The target was the response regulator receiver domain protein CheY, from Pseudomonadota.

Target sequence: MHYDTDSLQNKPAHNEFSARLSPSHPDMLKIFLIEDSLLLQELLGSMLSELDGVEYVGCADGEAEALRRLAENPVDLVIIDVELKQGSGIGVLDALQTDSDRYGTPRKVVLTNYGHTTMRQRCERFGMDAFFDKSLHINQLLDYVAAAAHDKSAH

Starting binder sequence: SEEERRKALKAMLDLFLSYIKEYLKVRIEKNGLTEEEAEKILAMYEEFKAEAKEVLPLIENLDELDKVRRKFFHDLKEKVDKFIAEVQQ

A model of the two together, with the target as the first chain:
Amino acid sequence: MHYDTDSLQNKPAHNEFSARLSPSHPDMLKIFLIEDSLLLQELLGSMLSELDGVEYVGCADGEAEALRRLAENPVDLVIIDVELKQGSGIGVLDALQTDSDRYGTPRKVVLTNYGHTTMRQRCERFGMDAFFDKSLHINQLLDYVAAAAHDKSAH
Amino acid sequence: SEEERRKALKAMLDLFLSYIKEYLKVRIEKNGLTEEEAEKILAMYEEFKAEAKEVLPLIENLDELDKVRRKFFHDLKEKVDKFIAEVQQ
Repeated sequence: MHYDTDSLQNKPAHNEFSARLSPSHPDMLKIFLIEDSLLLQELLGSMLSELDGVEYVGCADGEAEALRRLAENPVDLVIIDVELKQGSGIGVLDALQTDSDRYGTPRKVVLTNYGHTTMRQRCERFGMDAFFDKSLHINQLLDYVAAAAHDKSAH
Repeated sequence: SEEERRKALKAMLDLFLSYIKEYLKVRIEKNGLTEEEAEKILAMYEEFKAEAKEVLPLIENLDELDKVRRKFFHDLKEKVDKFIAEVQQ
């Protein structure tokens, strides 16, 4: 079954019988997407929603809206495009690194167009946990998320 | 230039097609489809790819490409949803 992981060790079990009746899934990896392309929001949202152990919370297309949403509903993992029509993903990384009381401590995963080594280094300085190129690494991103979901359910 | 624009549109279409292939793999696995059922989904992908390549020469800019890609994805998703519903009845 999807949320009784069979990996290695006991995890806090979540009650399968009441999963549909209870919104609380402490073992589910909650994910938020920050991406201004409507197509990519739809594609990535659809793929993420189908991964076992993942709760796709939603998306925002800019820095201010993203930070407002993340303050209202903290998540376990944020996928961040650096280039946004409003603000930047760097601003999101900065806010998440600086204010854990407001945002929690989600994993910060950058997904952006292959660009410049300086941008990757900059994201690292702002506490990025992983970096993926949109044109080359979509399956590596999906594998990373699946592994993170497995790790959460093992705890 | 025109050549650079045509190359960019093609590259963006090719990238989209690779994302669609990953999407379909996720759907096949999530629904536990048999090898025969998965082959039918992959045949839908090949038809989808052929249609996209026939339309590409008619697309003049990124806005047009974006609208076409979103329509193509929506139509493919409906087709896949119907197929999965039929095989799981």

Every structure and binding outcome here came from computation, and none was measured experimentally.

## Variant 1: E22N/D66F/F73I

The binder mutations E22N/D66F/F73I were predicted to be strongly deleterious relative to the starting design, which served as the reference. Binder F73, on helix 3, had rested against target E42 and L43, whereas binder E22 and D66 only grazed CheY. The variant could not be placed reliably, and no single mutation could be blamed.

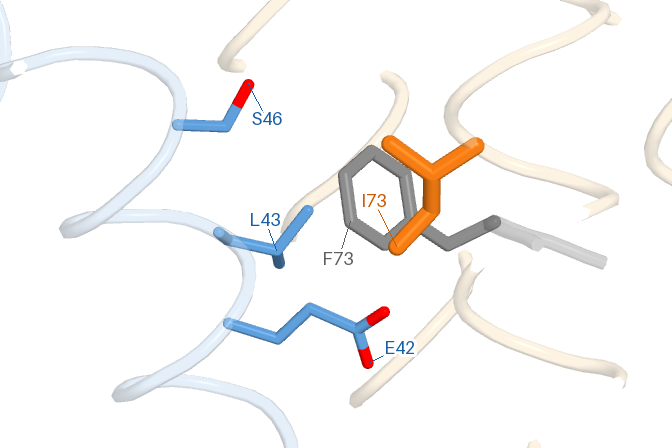
F73I is shown with the old side chain in gray, the new one in orange, and target E42, L43 and S46 in blue. Only one of the repeated predictions is pictured each time, with dashes for its possible hydrogen bonds; some don't hold up in repeat predictions, and the text doesn't count them.

## Variant 2: Y19W/D66F/F73W

Y19W/D66F/F73W was also predicted to be highly deleterious. Binder Y19, on helix 1, had nestled against target L40, L43 and I138 while hydrogen-bonding to the backbone of target K134. No dependable binding mode emerged, perhaps because three larger side chains crowded the interface.

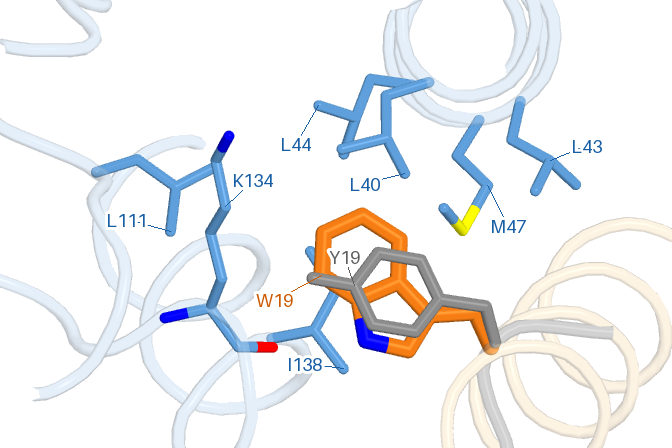
Y19W is overlaid on the reference pose among target L40, L43, K134 and I138.

## Variant 3: F16Y

For F16Y alone, the prediction was strongly deleterious. The helix 1 phenylalanine had lain against target L39 and L43. An added hydroxyl may have been hard to accommodate beside those leucines in this background, but the complex was too uncertain to tell.

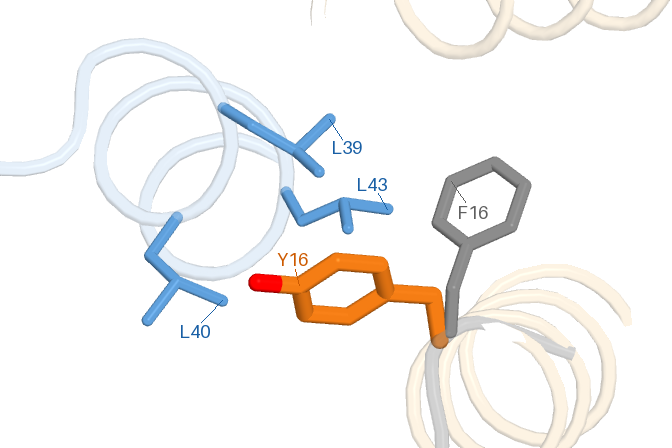
F16Y appears beside target L39, L40 and L43.

## Variant 4: Y23F

Removing a hydroxyl with Y23F was predicted to be severely deleterious. This helix 1 ring still met target S46 and M47, and binder E22 gained a hydrogen bond to target N139. However, binder R27, R70 and F73 lost packing against target E50, L39 and E42, respectively, suggesting that a small change had disturbed the seating of both helices.

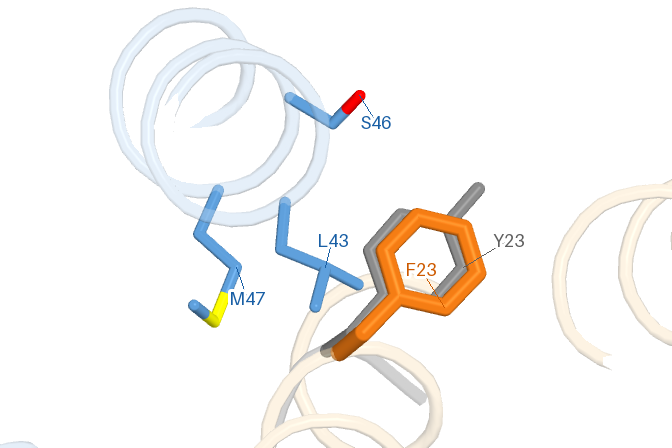
Y23F is drawn with target L43, S46 and M47.

## Variant 5: Y19K/K30R/K77I

Y19K/K30R/K77I had a strongly deleterious predicted effect and gave no trustworthy complex. Binder K30 had only brushed target E50 and D52, and binder K77 target S46. Placing a charge in the hydrophobic site of binder Y19 was therefore the likeliest cause, though it was not isolated.

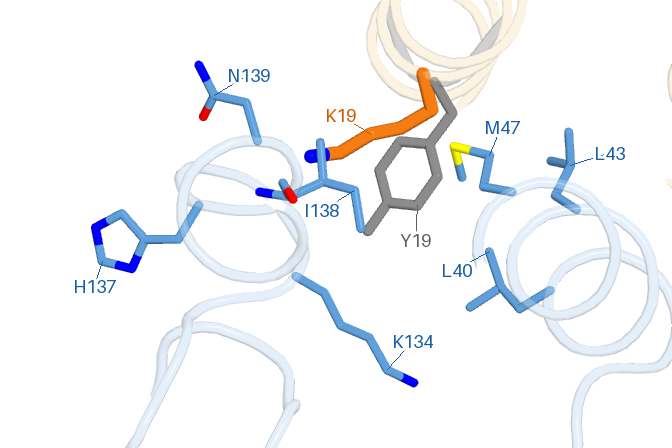
Y19K is superimposed on the reference pose near target L40, L43, K134 and I138.

## Variant 6: F16Y/I20V/K30L

Together, F16Y/I20V/K30L were predicted to be very deleterious, and the binder's placement was unresolved. Binder I20 had made only glancing contact with target L43. Shortening it and removing the charge at binder position 30 did not rescue F16Y.

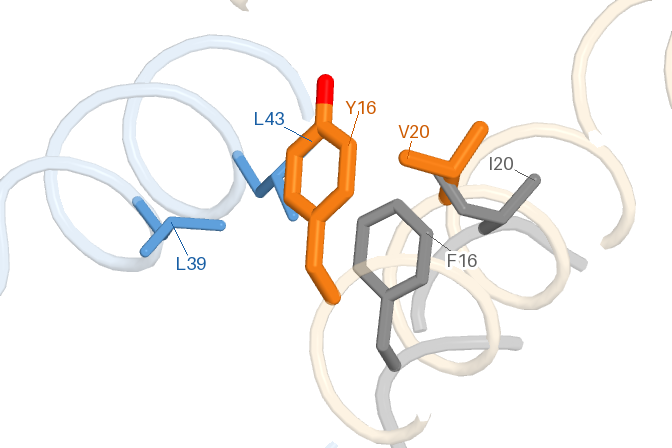
F16Y and I20V are shown with target L39 and L43.

## Variant 7: Y19R

The single mutation Y19R was predicted to be strongly deleterious, with no reliable arrangement of the chains. Arginine can donate hydrogen bonds, but its flexible, charged side chain was probably a poor substitute for a ring against target L40, L43 and I138.

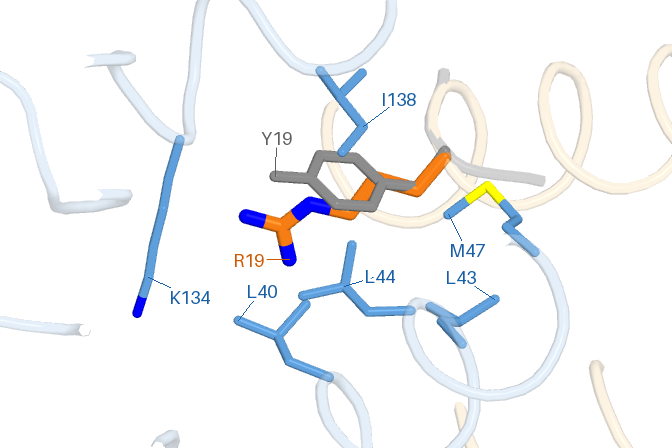
Y19R is laid onto the reference pose beside target L40, L43, K134 and I138.

## Variant 8: R70L

R70L was predicted to be beneficial and replaced the starting design as the reference. On helix 3, the arginine had contacted target L38 and L39 and formed a salt bridge with target E42. Leucine gave up the bridge but packed against all three, while binder E22 settled against target M47, N139 and L142. A compact nonpolar side chain plausibly suited the two target leucines better.

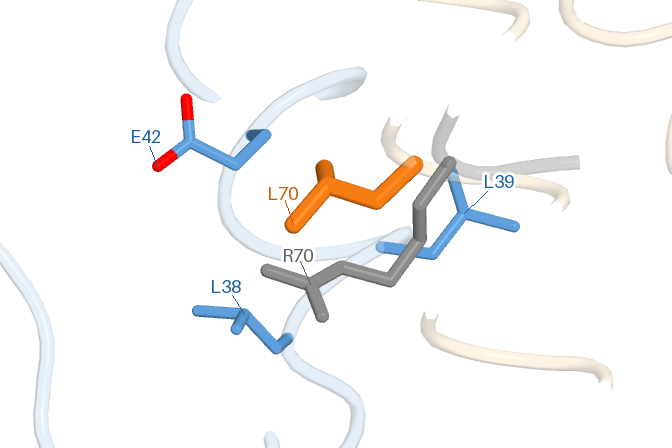
R70L is pictured with target L38, L39 and E42.

## Variant 9: A11D/F16Y/E22M

Adding A11D/F16Y/E22M was predicted to be beneficial, so all three joined R70L in the reference. Binder M22, on helix 1, kept the glutamate's contacts with target M47, N139 and L142 and added target I138. Binder Y16 retained target L39 but lost target L43, and position 11 had no stable contact before or after.

Methionine seemed a better match than a carboxylate for that largely hydrophobic patch, although its contribution was not isolated. F16Y, so costly in the starting design, was evidently tolerated in this background.

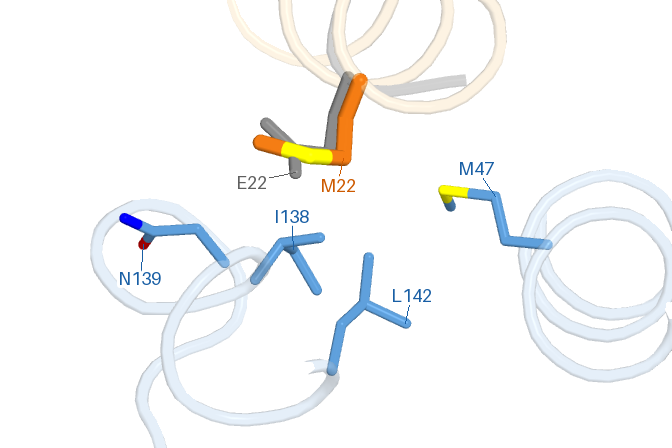
E22M is shown among target M47, I138, N139 and L142.

## Variant 10: Y19V

Against the updated reference, Y19V was predicted to be highly deleterious. Valine still touched target L43 and I138 but lost target L40, L44 and the hydrogen bond to the K134 backbone. Binder M22 also lost target L142. Hydrophobicity without tyrosine's reach and hydroxyl appeared insufficient.

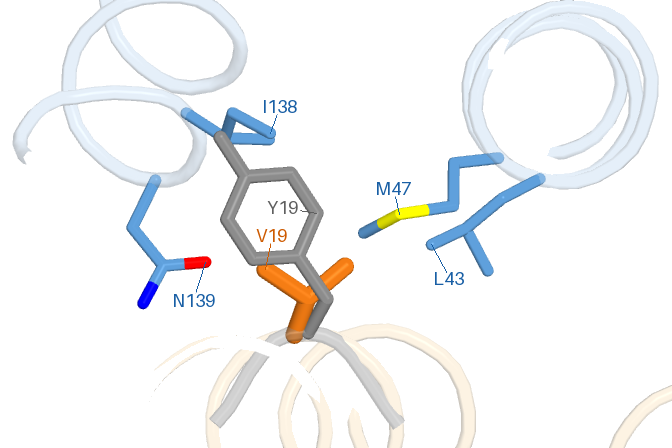
Y19V appears near target L43 and I138, with the old binder laid onto the new pose.

## Variant 11: Y19S/Y23F/R27F

A strongly deleterious prediction followed Y19S/Y23F/R27F. These helix 1 mutations removed the ring at 19, the hydroxyl at 23 and the charge at 27 that had paired with target E50. With no credible complex, their effects could not be separated.

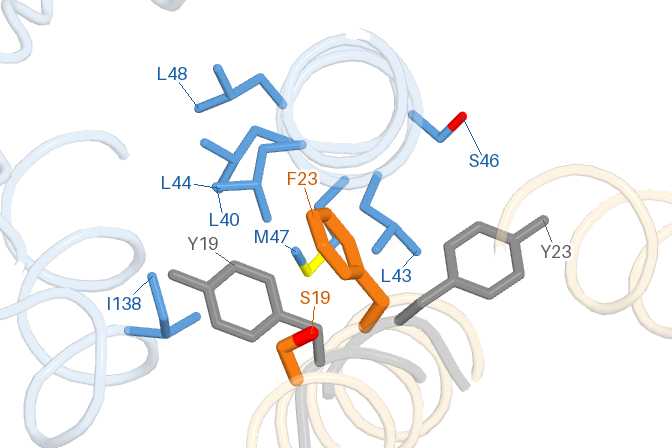
Y19S and Y23F are overlaid on the reference pose with target L40, L43, S46, M47 and I138.

## Variant 12: L15R/Y16E/R27D

L15R/Y16E/R27D was predicted to be severely deleterious. Binder position 15 went from packing against target S135 to skimming target N113, while binder E16 stayed on target L39. Binder D27 lost the hold on target E50, possibly through repulsion between like charges.

The binder shifted. Its I20 and Y23 picked up target L39 and L43, respectively, and its K30 paired with target E50, but its Y19 lost target L43, I138 and the K134 hydrogen bond.

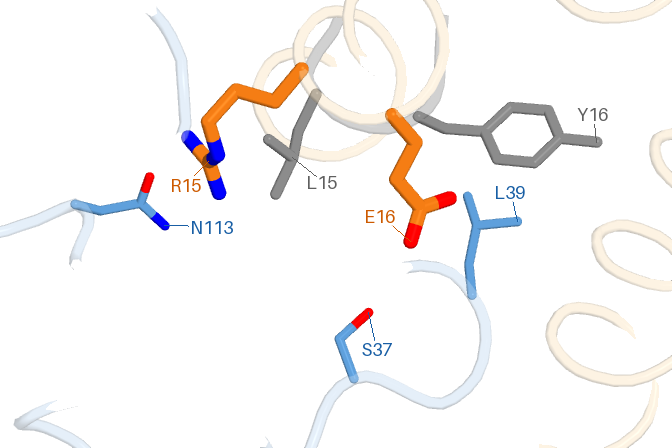
Y16E and L15R are drawn with target S37, L39 and N113, with the old binder fitted onto the new pose.

## Variant 13: L70R

The reversion L70R was predicted to be strongly deleterious. Leucine had covered target L38, L39 and E42, whereas arginine now found no lasting partner, and binder R27 lost its salt bridge to target E50. Restoring the original residue did not restore its original contacts.

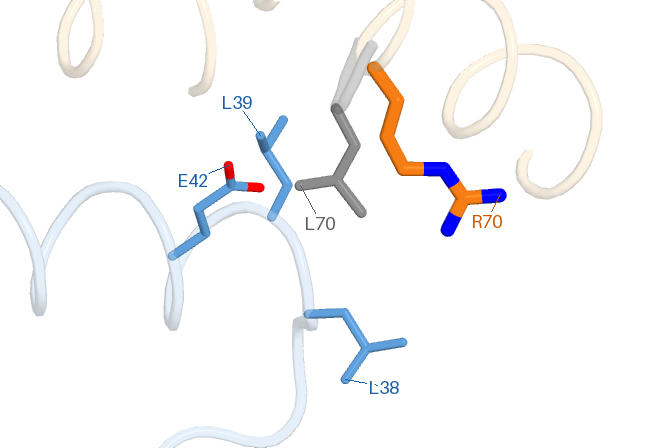
L70R is shown next to target L38, L39 and E42.

## Variant 14: Y19N

For Y19N, the predicted effect was highly deleterious. Of tyrosine's contacts, asparagine kept only target L43. Binder Y23 gained that same leucine, but binder M22 lost target L142. Like valine, asparagine seemed too short to fill the site and reach the target K134 backbone.

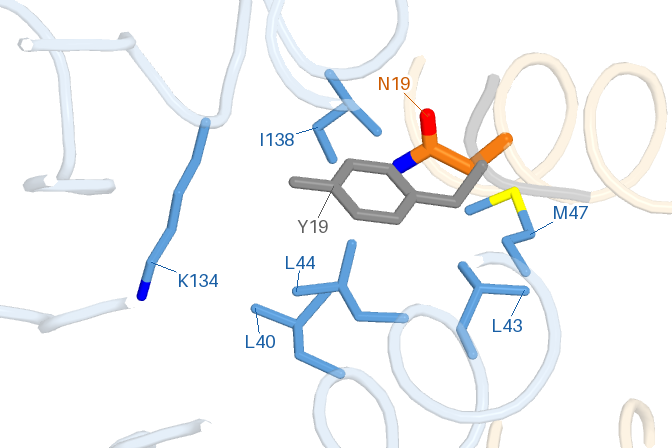
Y19N is pictured among target L40, L43, L44, K134 and I138.

## Variant 15: R27F

On its own, R27F was predicted to be strongly deleterious. Arginine had both packed against target E50 and formed a salt bridge with it. Phenylalanine offered that carboxylate no complementary charge, which may explain why no convincing complex was found.

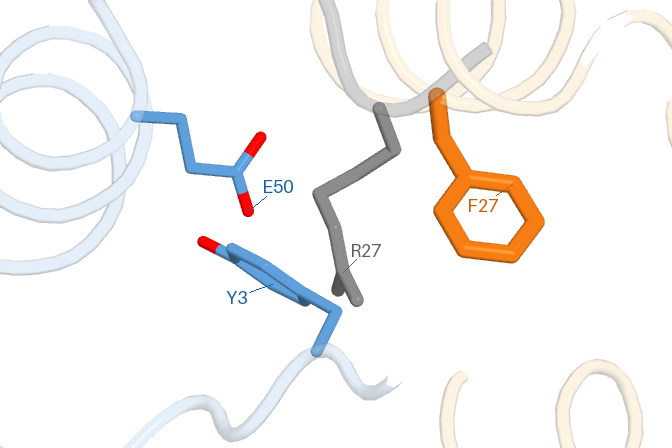
R27F is drawn with target Y3 and E50.

## Variant 16: H74R

H74R was predicted to be roughly neutral and was not kept. On helix 3, a faint contact with target E42 became a salt bridge, and binder V26 gained target M47. The cost of desolvating and ordering the arginine may have offset the attraction.

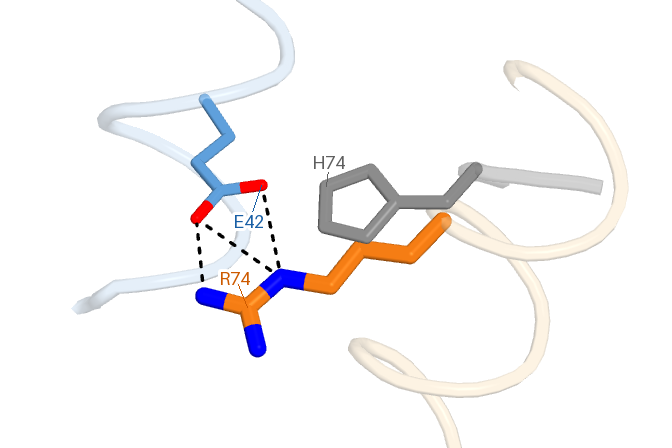
H74R appears alongside target E42.

## Variant 17: K30N

The prediction for K30N was essentially neutral, leaving the reference unchanged. This helix 1 position traded a salt bridge with target D52 for packing against target E50, and binder V26 again reached target M47. The bridge thus seemed replaceable.

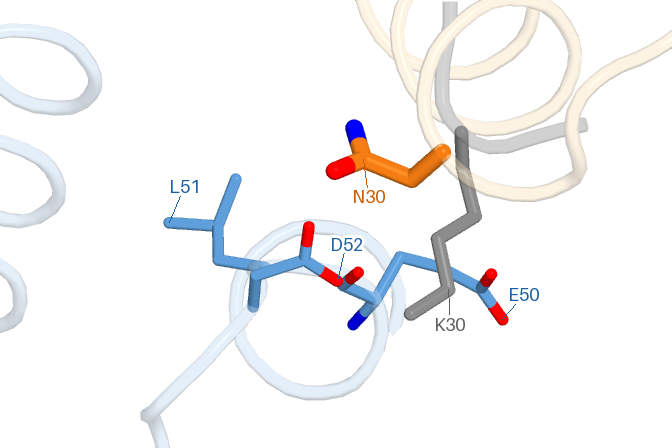
K30N is shown with target E50, L51 and D52.

## Variant 18: M12R

M12R was predicted to be beneficial and was carried forward. Neither side chain at this helix 1 position held a persistent target contact, so direct interactions did not explain the gain. Binder L15, Y16 and I20 gained packing against target K134, L40 and L43, respectively, while binder Y19 lost target L43 and binder R69 lost target L39. The effect may have been a subtle reseating of the binder.

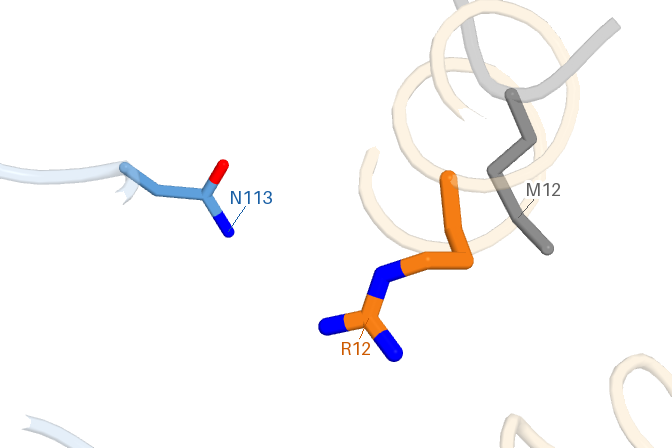
M12R is pictured with target N113.

## The resulting design

The best design carried A11D/M12R/F16Y/E22M/R70L and was predicted to be far better than the start, with a confidently modelled interface.

Final binder sequence: SEEERRKALKDRLDLYLSYIKMYLKVRIEKNGLTEEEAEKILAMYEEFKAEAKEVLPLIENLDELDKVRLKFFHDLKEKVDKFIAEVQQ

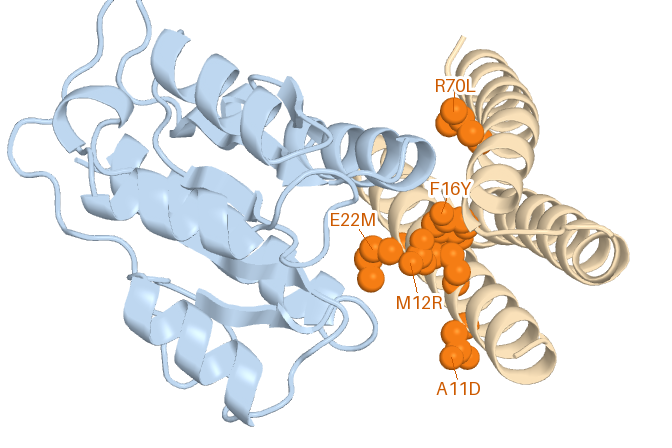
The whole complex is shown with the target in pale blue, the binder in pale orange and the mutated side chains as orange spheres.

## What the predictions favored

On binder helix 1, the predictions favored tyrosine at 19, with its ring against target L40, L44 and I138 and a hydrogen bond to the target K134 backbone. They also favored tyrosine over phenylalanine at 23, beside target S46 and M47. Methionine at 22 covered the patch around target M47, I138 and L142, and tyrosine at 16 met target L39 and L40 while hydrogen-bonding to target S37. Those two were beneficial only as part of a combination.

On helix 3, leucine was preferred to arginine at 70, against target L38 and L39. In the final model, binder F73 added aromatic packing on target L39, E42 and L43. Polar contacts accompanied this core: binder D63 paired with target K85, binder D66 hydrogen-bonded to target S37 and the L38 and L39 backbone, and binder H74 hydrogen-bonded to target E42.

Arginine was favored at binder positions 12 and 27, although neither was among the final model's main contacts, while 30 and 74 each tolerated a polar substitution. The predictions argued against small or charged side chains at 19, removing the hydroxyl at 23, and phenylalanine or possibly an acid at 27. They also gave no reason to count on an extra salt bridge to improve the design.